The target is a DUF5082 domain-containing protein from Agrilactobacillus: MNKIQQKAVRYAQMINGLVQNLEDNQSDLNGDFEKLKKAVETDTVADIPSDDYWAIQEHFQRGTDSYKDQLNKLKKTPAPARVAGTQFNLVSAYQDFVDGCQAMVDSMQDNRTISKSAFAAAEKAQDEASEKISKYIQKLTQLM

The starting design is a minibinder of 63 residues: MRRRRWRWRRRILSIAAAFAELLIYLFFNDDDIDEDDIKLLQQLLEQTLKLIEKILKEEEEEV

Modelled complex:
């Protein structure tokens, strides 16, 4: 393969890893997310045992850090010229997703309360960014 | 944090199909594939198969 083709293959490998990280992390975090969301919606966050509350917060922070690491890989992997604009848009959407994840961790306060509005805003930001991520990845594969 | 809806899974399968198509094209239409190129293509194939397996496994868990 020539240099251009090798670059495309390495970029595809990075995108595959990114999608795998998204799926693995979401599957890993989903149980704690659903538990926390139910508690926020039913005003029962105070009923969560202290140890469980901190474990969820730490779990969310590990997941967010995993996404941050993947974002750095995305930024550092050279993109084929034909997808450069879409790569830029994907980076922006992925950054928004990471910011939404960090905002959700930050909504979990040290006094073991959760701002309902901050939690809802963070969830909305993650959902909106996730839709953009999936759209831009699909566009990348069409242009490659 | 949330696990995504079915539409997102269909997009992942479309991504896997596109990368499988790229692999087939390069493998059968490039006369200058060396041993390092084969390793690179093999890695992409393995990653693509892992995506497909993950989607199929998640589908089974919901049934």
């Amino acid at each position: 393969m020539n240099k251009i083709q090798q670059k495309a293959v390495r970029y595809a490998q990075m995108i595959n890893g990114l999608v795998q990280n998204l799926e693995d992390n979401q599957s890993d975090l989903n149980g704690d997310f659903e538990k926390l969301k139910k508690a926020v919606e039913t005003d029962t966050v105070a009923d969560i045992p202290s140890d469980d509350y901190w474990a969820i917060q730490e779990h969310f922070q590990r997941g967010t850090d995993s996404y941050k690491d993947q974002l750095n890989k995305l930024k550092k992997t050279p993109a084929p010229a034909r997808v450069a604009g879409t790569q830029f848009n994907l980076v922006s959407a992925y950054q928004d997703f990471v910011d939404g994840c960090q905002a959700m961790v930050d909504s979990m306060q040290d006094n073991r309360t959760i701002s309902k509005s901050a939690f809802a805003a963070a969830e909305k930001a993650q959902d909106e960014a996730s839709e953009k991520i999936s759209k831009y990845i699909q566009k990348l594969t069409q242009l490659m | 944090m949330r696990r995504r809806r079915w539409r997102w899974r269909r997009r992942i399968l479309s991504i896997a199909a596109a990368f499988a198509e790229l692999l087939i094209y390069l493998f059968f239409n490039d006369d200058d594939i060396d041993e390092d190129d084969i390793k690179l293509l093999q890695q992409l194939l393995e990653q693509t198969l892992k995506l497909i397996e993950k989607i199929l496994k998640e589908e089974e868990e919901e049934v």

The site is largely helical. Binder helix 1 runs from the acidic target residues D127 and E131 to a nonpolar stretch around I15, V19 and I137. Binder helix 2 follows the target from Q6 to D24, and the binder's first residue lies among hydrophobic target side chains near F33. All structures and binding outcomes described here are computed, and none has been measured. Each candidate is compared with the reference, the best design so far. Mutations always belong to the binder, and the partners named for them belong to the target.

The first candidate is R2K/R4L/T48S. R2 forms salt bridges with the target's E123 and D127, R4 pairs with D127, and T48 hydrogen-bonds to N16. With these mutations, binding should persist about unchanged. K2 and S48 preserve their predecessors' polar bonds, while L4 turns toward E23 and Q26. The salt bridge from position 4 appears dispensable here.

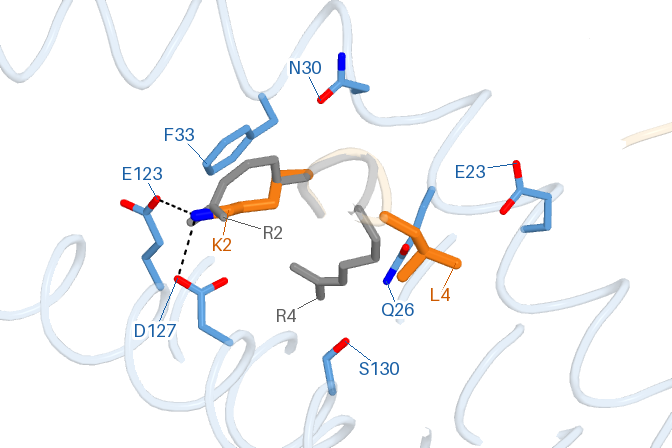
R2K and R4L near target E23, Q26, E123 and D127, with old side chains gray, new ones orange and target residues blue. These views use one predicted model apiece and draw its polar contacts as dashes; the text goes by what most predictions agree on, which may be fewer bonds.

In F28K/L40M/K54R, F28 has no stable partner, L40 rests against the target's Q6, V9 and R10, and K54 touches E23 while pairing with D24. The combination is predicted to make the binder less sticky. No reliable placement emerges, so the loss cannot be traced to any one mutation.

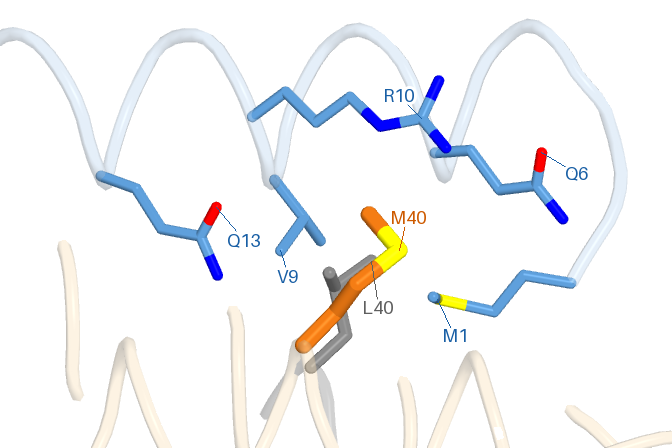
L40M beside target Q6, V9, R10 and Q13.

R4A/D37N/L40W alters R4 and L40 along with D37, which hydrogen-bonds to Q6 and the backbone of the target's M1. The modelled effect is to hurt binding severely, and the arrangement of the complex is uncertain. Tryptophan may crowd the space that leucine fills, although the two lost charges could also matter.

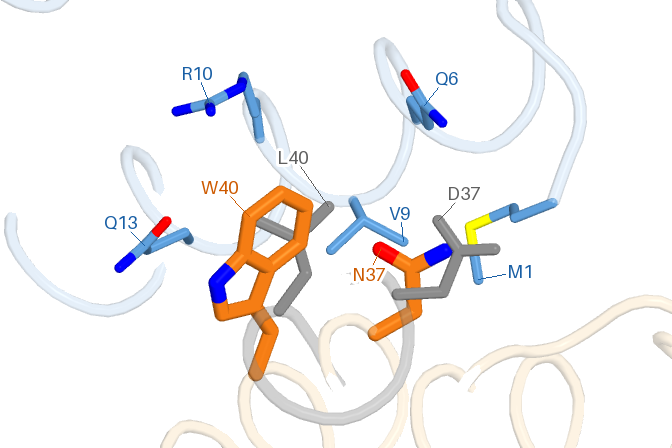
L40W and D37N near target M1, Q6, V9 and R10.

L44H replaces a leucine lying against the target's A12 and Q13. Its expected effect is to weaken binding greatly. No dependable complex is obtained, but the mutation stands alone, which suggests that a polar ring is a poor substitute for an aliphatic side chain against this small alanine.

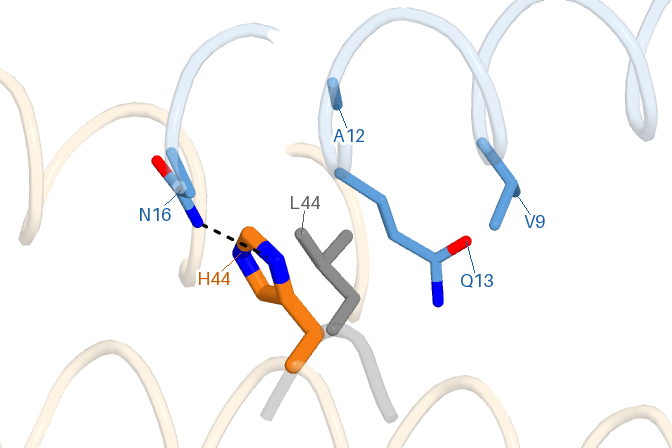
L44H with target V9, A12, Q13 and N16.

R4A/D32S/E58D involves R4, the D127 partner, together with D32, whose backbone bonds to that of the target's M1, and E58, which sits near the like-charged E23. The reference is predicted to be roughly matched. A4 only grazes Q26, S32 keeps a bond that needs no particular side chain, and D58 retains the repulsion. This tolerance of R4A points to D37N or L40W in the earlier loss.

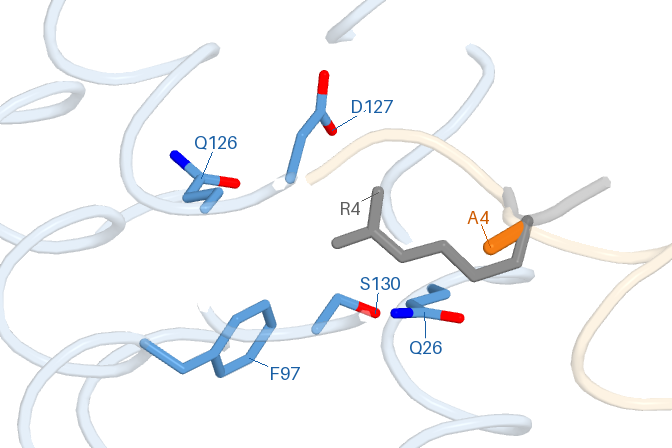
R4A near target Q26, D127 and S130.

E58K reverses the charge facing the target's E23. The variant's computed binding parallels that of the reference. K58 gains a salt bridge with E23 and a hydrogen bond to S27, but binder R4 and R7 lose their salt bridges, so gains and losses may cancel.

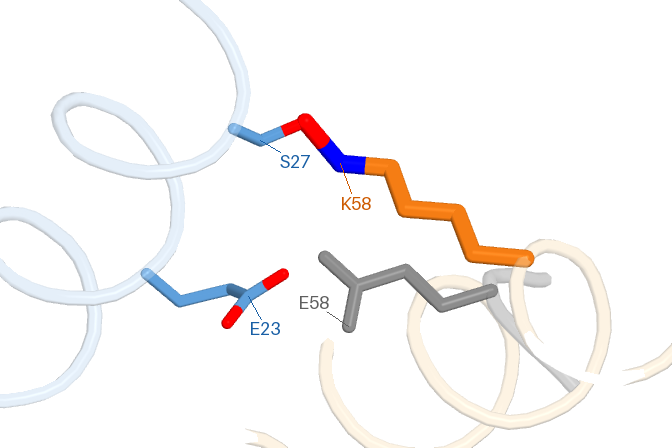
E58K beside target E23 and S27.

M1F changes the binder's first residue, which nestles among the target's L29, F33, F60, C101 and M104. Binding should stay much the same. Phenylalanine reaches the same partners, so this pocket seems to accept either hydrophobic side chain.

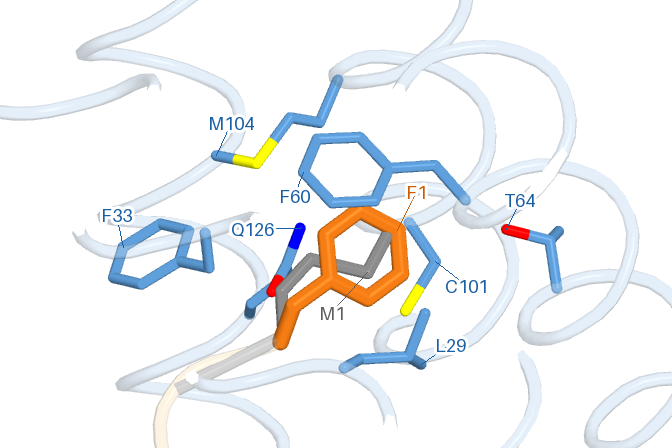
Binder M1F among target L29, F33, F60, C101 and M104.

K54M removes the charge that pairs with the target's D24. The binder is predicted to be neither more nor less sticky. M54 lies against Q20 and E23, and this contact may compensate for a salt bridge that contributes little in its present geometry.

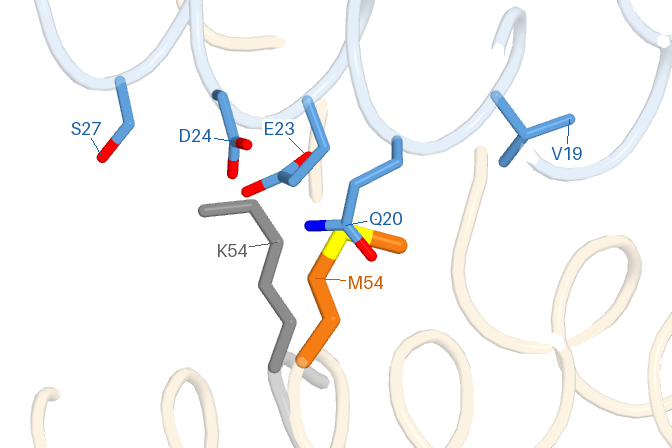
K54M near target Q20, E23 and D24.

D37L/K50M/K54R changes D37, with its bonds to the target's M1 and Q6, K50, which only brushes Q20, and K54, the D24 partner. In the model, this hurts binding badly and leaves the binder without a trustworthy placement. Leucine cannot make the side-chain hydrogen bonds of D37, a plausible cause, though not an isolated one.

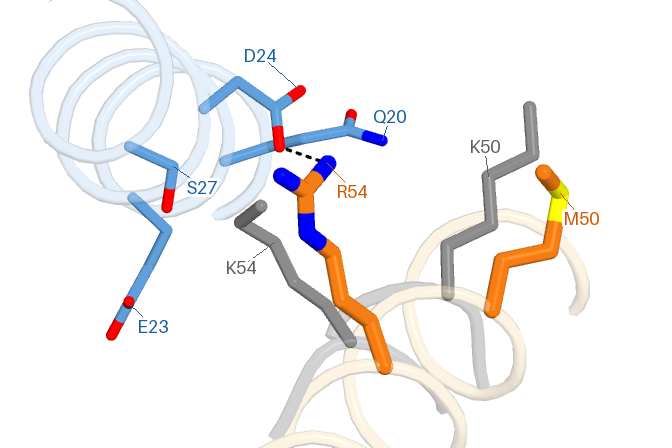
K54R and K50M near target Q20, E23 and D24.

R4M/Q47D/K50H revisits R4 and K50 and adds Q47, which touches the target's Q13 and N16. The predicted effect is to leave binding essentially as it is. M4 settles against E23 and Q26, D47 retains only a backbone-mediated bond with Q20, and H50 remains peripheral. None of the three original side chains seems essential in this arrangement.

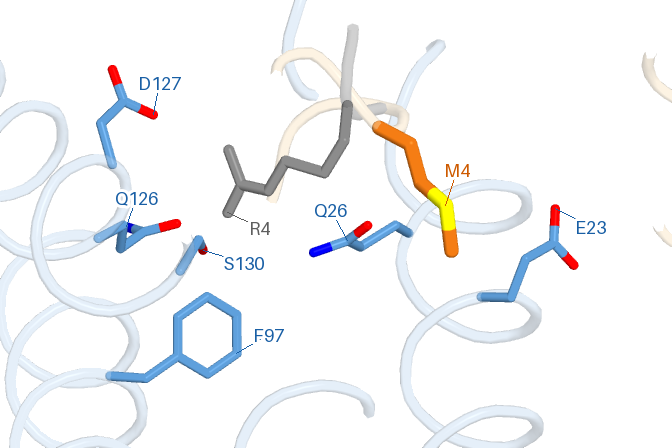
R4M near target E23, Q26 and D127.

W8E replaces a tryptophan that contacts the target's L22 and S134 and hydrogen-bonds to E23. The reference is expected to be about equalled. E8 hydrogen-bonds to S130 and the E131 backbone, perhaps offsetting both the lost ring and its own proximity to the E131 carboxylate.

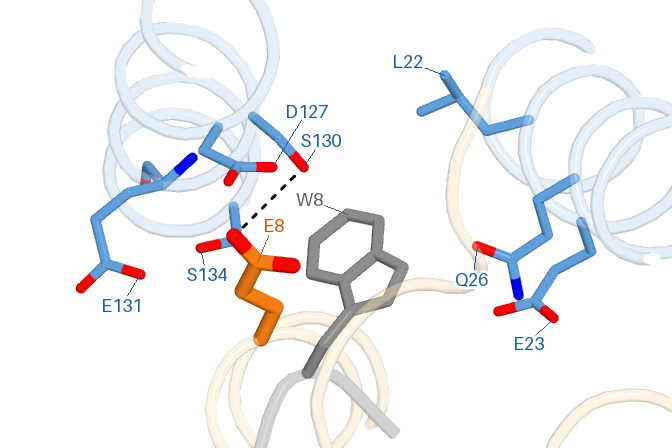
W8E among target L22, E23, S130, E131 and S134.

The next candidate is K54R alone, at the lysine that touches the target's E23 and pairs with D24. Its predicted binding far outperforms the reference, and it becomes the new reference. R54 keeps the D24 salt bridge, but the binder repositions: R5 now pairs with target E23, R4 reaches target F33 and Q126, and binder M1 leaves its hydrophobic pocket. The broader guanidinium group may favor this arrangement in a way that lysine and methionine do not, although the local contacts hardly explain so large a gain. The two earlier losses involving K54R probably arose from the accompanying mutations.

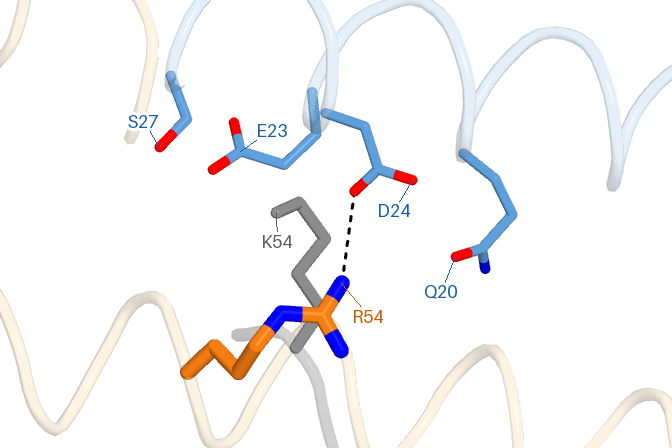
K54R near target Q20, E23, D24 and S27.

L40M is now applied to this reference, in which L40 touches the target's Q13. Binding should weaken sharply. M40 reaches the target's M1, Q6, V9 and R10, yet the binder slides again, returning its first residue to the pocket and breaking the bridge between R5 and target E23. The flexible methionine apparently undoes the favorable arrangement despite touching more residues.

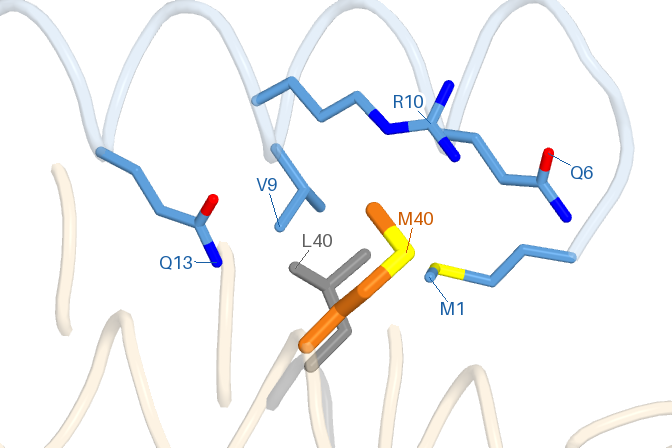
L40M near target M1, Q6, V9, R10 and Q13, with the old binder superimposed on the new pose.

In R5E/D32E/D37Q, R5 pairs with the target's E23 and hydrogen-bonds to Q26, while D37 touches the target's M1 and D32 scarcely does. These mutations render the binder far less sticky in the prediction, with no credible complex. A glutamate at position 5 would face E23 with like charge, a likely penalty, but D37Q or D32E may share responsibility.

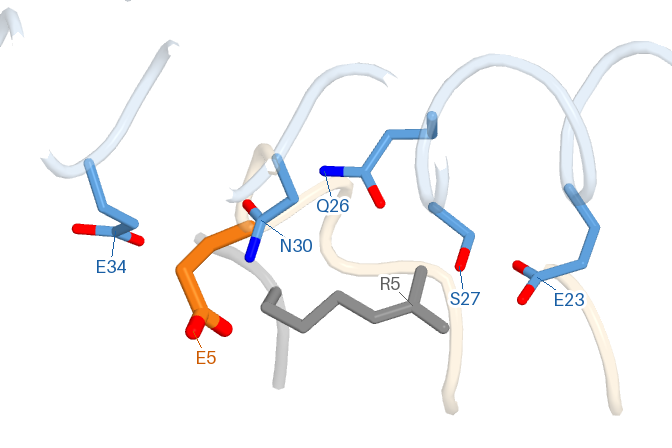
R5E near target E23, Q26 and N30, with the variant superimposed on the earlier design's pose.

R2T/R4F/D30N changes R2, in marginal contact with the target's E34, R4, which meets F33 and Q126, and D30, which meets Q5 and the backbone of the target's M1. The set is predicted to help binding and is carried forward as the reference. T2 gains a backbone-mediated hydrogen bond with E34, F4 lies across Q26, Q126 and D127, and N30 hydrogen-bonds to Q5. Binder D37 also gains a salt bridge with target R10. A closer fit at both ends of helix 1 may explain the improvement, which cannot be assigned to a single mutation.

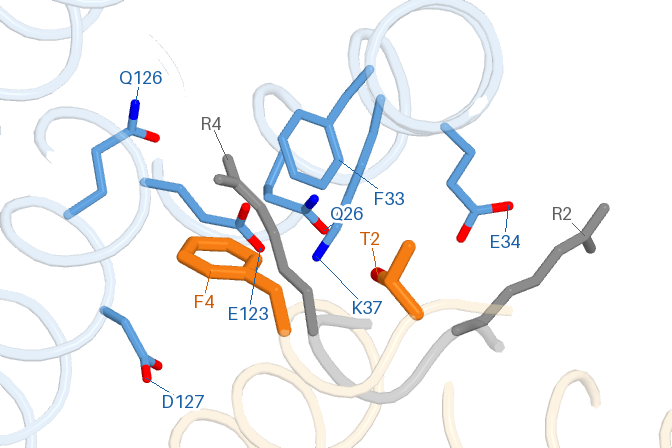
R4F and R2T near target Q26, E34, Q126 and D127.

R11F/L40K/L41I alters R11, which bridges the target's D127 and E131 and hydrogen-bonds to S130, plus the leucines touching Q13 and V9. The expected effect is to weaken binding greatly, and the binder's position is unresolved. Phenylalanine cannot sustain the polar network of R11, and K40 could bring a positive charge near target R10. Either might be costly.

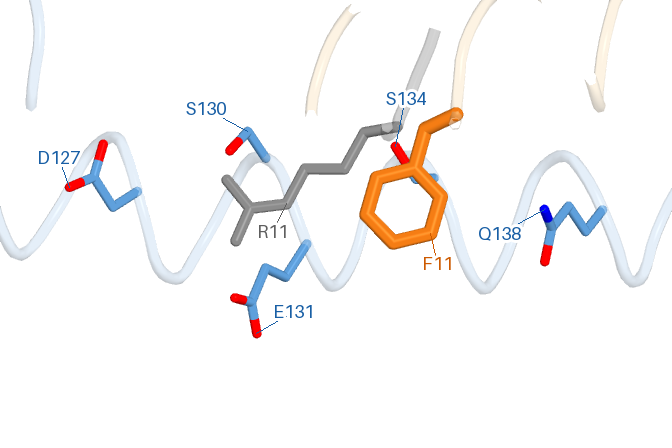
R11F beside target D127, S130, E131 and S134.

W8R/R11W/I55A changes that same arginine, along with W8, now against the target's L22, Q26, F97 and S130, and I55, which touches E23. The reference is predicted to remain much the better binder. In a displaced complex, R8 and A55 have no lasting partners, while W11 moves to V19, S134, I137 and Q138. Its new contacts seem insufficient to replace the lost salt bridges and packing.

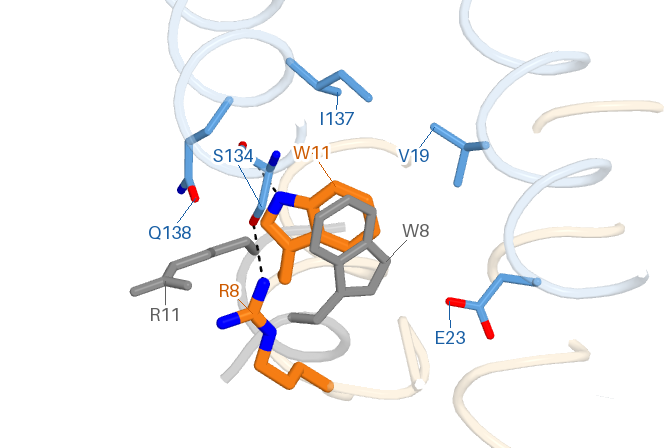
R11W and W8R near target V19, E23, S134, I137 and Q138, with the old binder superimposed on the new pose.

The best design overall carries R2T/R4F/D30N/K54R. It has a confidently modelled interface and is predicted to bind far better than the starting design.

Its sequence is: MTRFRWRWRRRILSIAAAFAELLIYLFFNNDDIDEDDIKLLQQLLEQTLKLIERILKEEEEEV

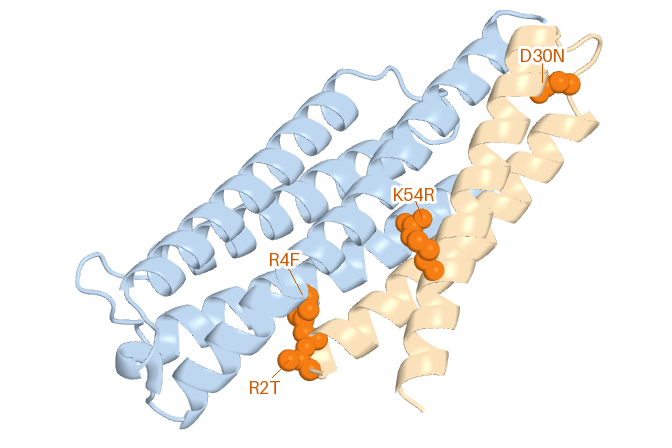
The final complex, with the target pale blue, the binder pale orange and the side chains that differ from the start as orange spheres.

The predictions favor a binder that meets this target's acidic residues with arginines: R54 at D24, R5 at E23, and R11 at D127 and E131. Only R54 is supported by an isolated mutation. They also favor leucines at binder positions 40 and 44, beside target Q13, where methionine and histidine respectively are each costly alone. Binder I15, F19 and L22 supply further hydrophobic contact, though they are never varied. Aromatic residues at binder positions 4 and 8, a small polar residue at 2, an amide at 30 and aspartate at 37 suit the final arrangement, although positions 4 and 8 tolerate other side chains in the starting one. Replacing D37, placing an aromatic at 11 or an acid at 5 all seem best avoided, with the caveat that each is seen only in combination. Additional contacts, even a new salt bridge, do not reliably improve predicted binding when they come at the expense of others across the interface.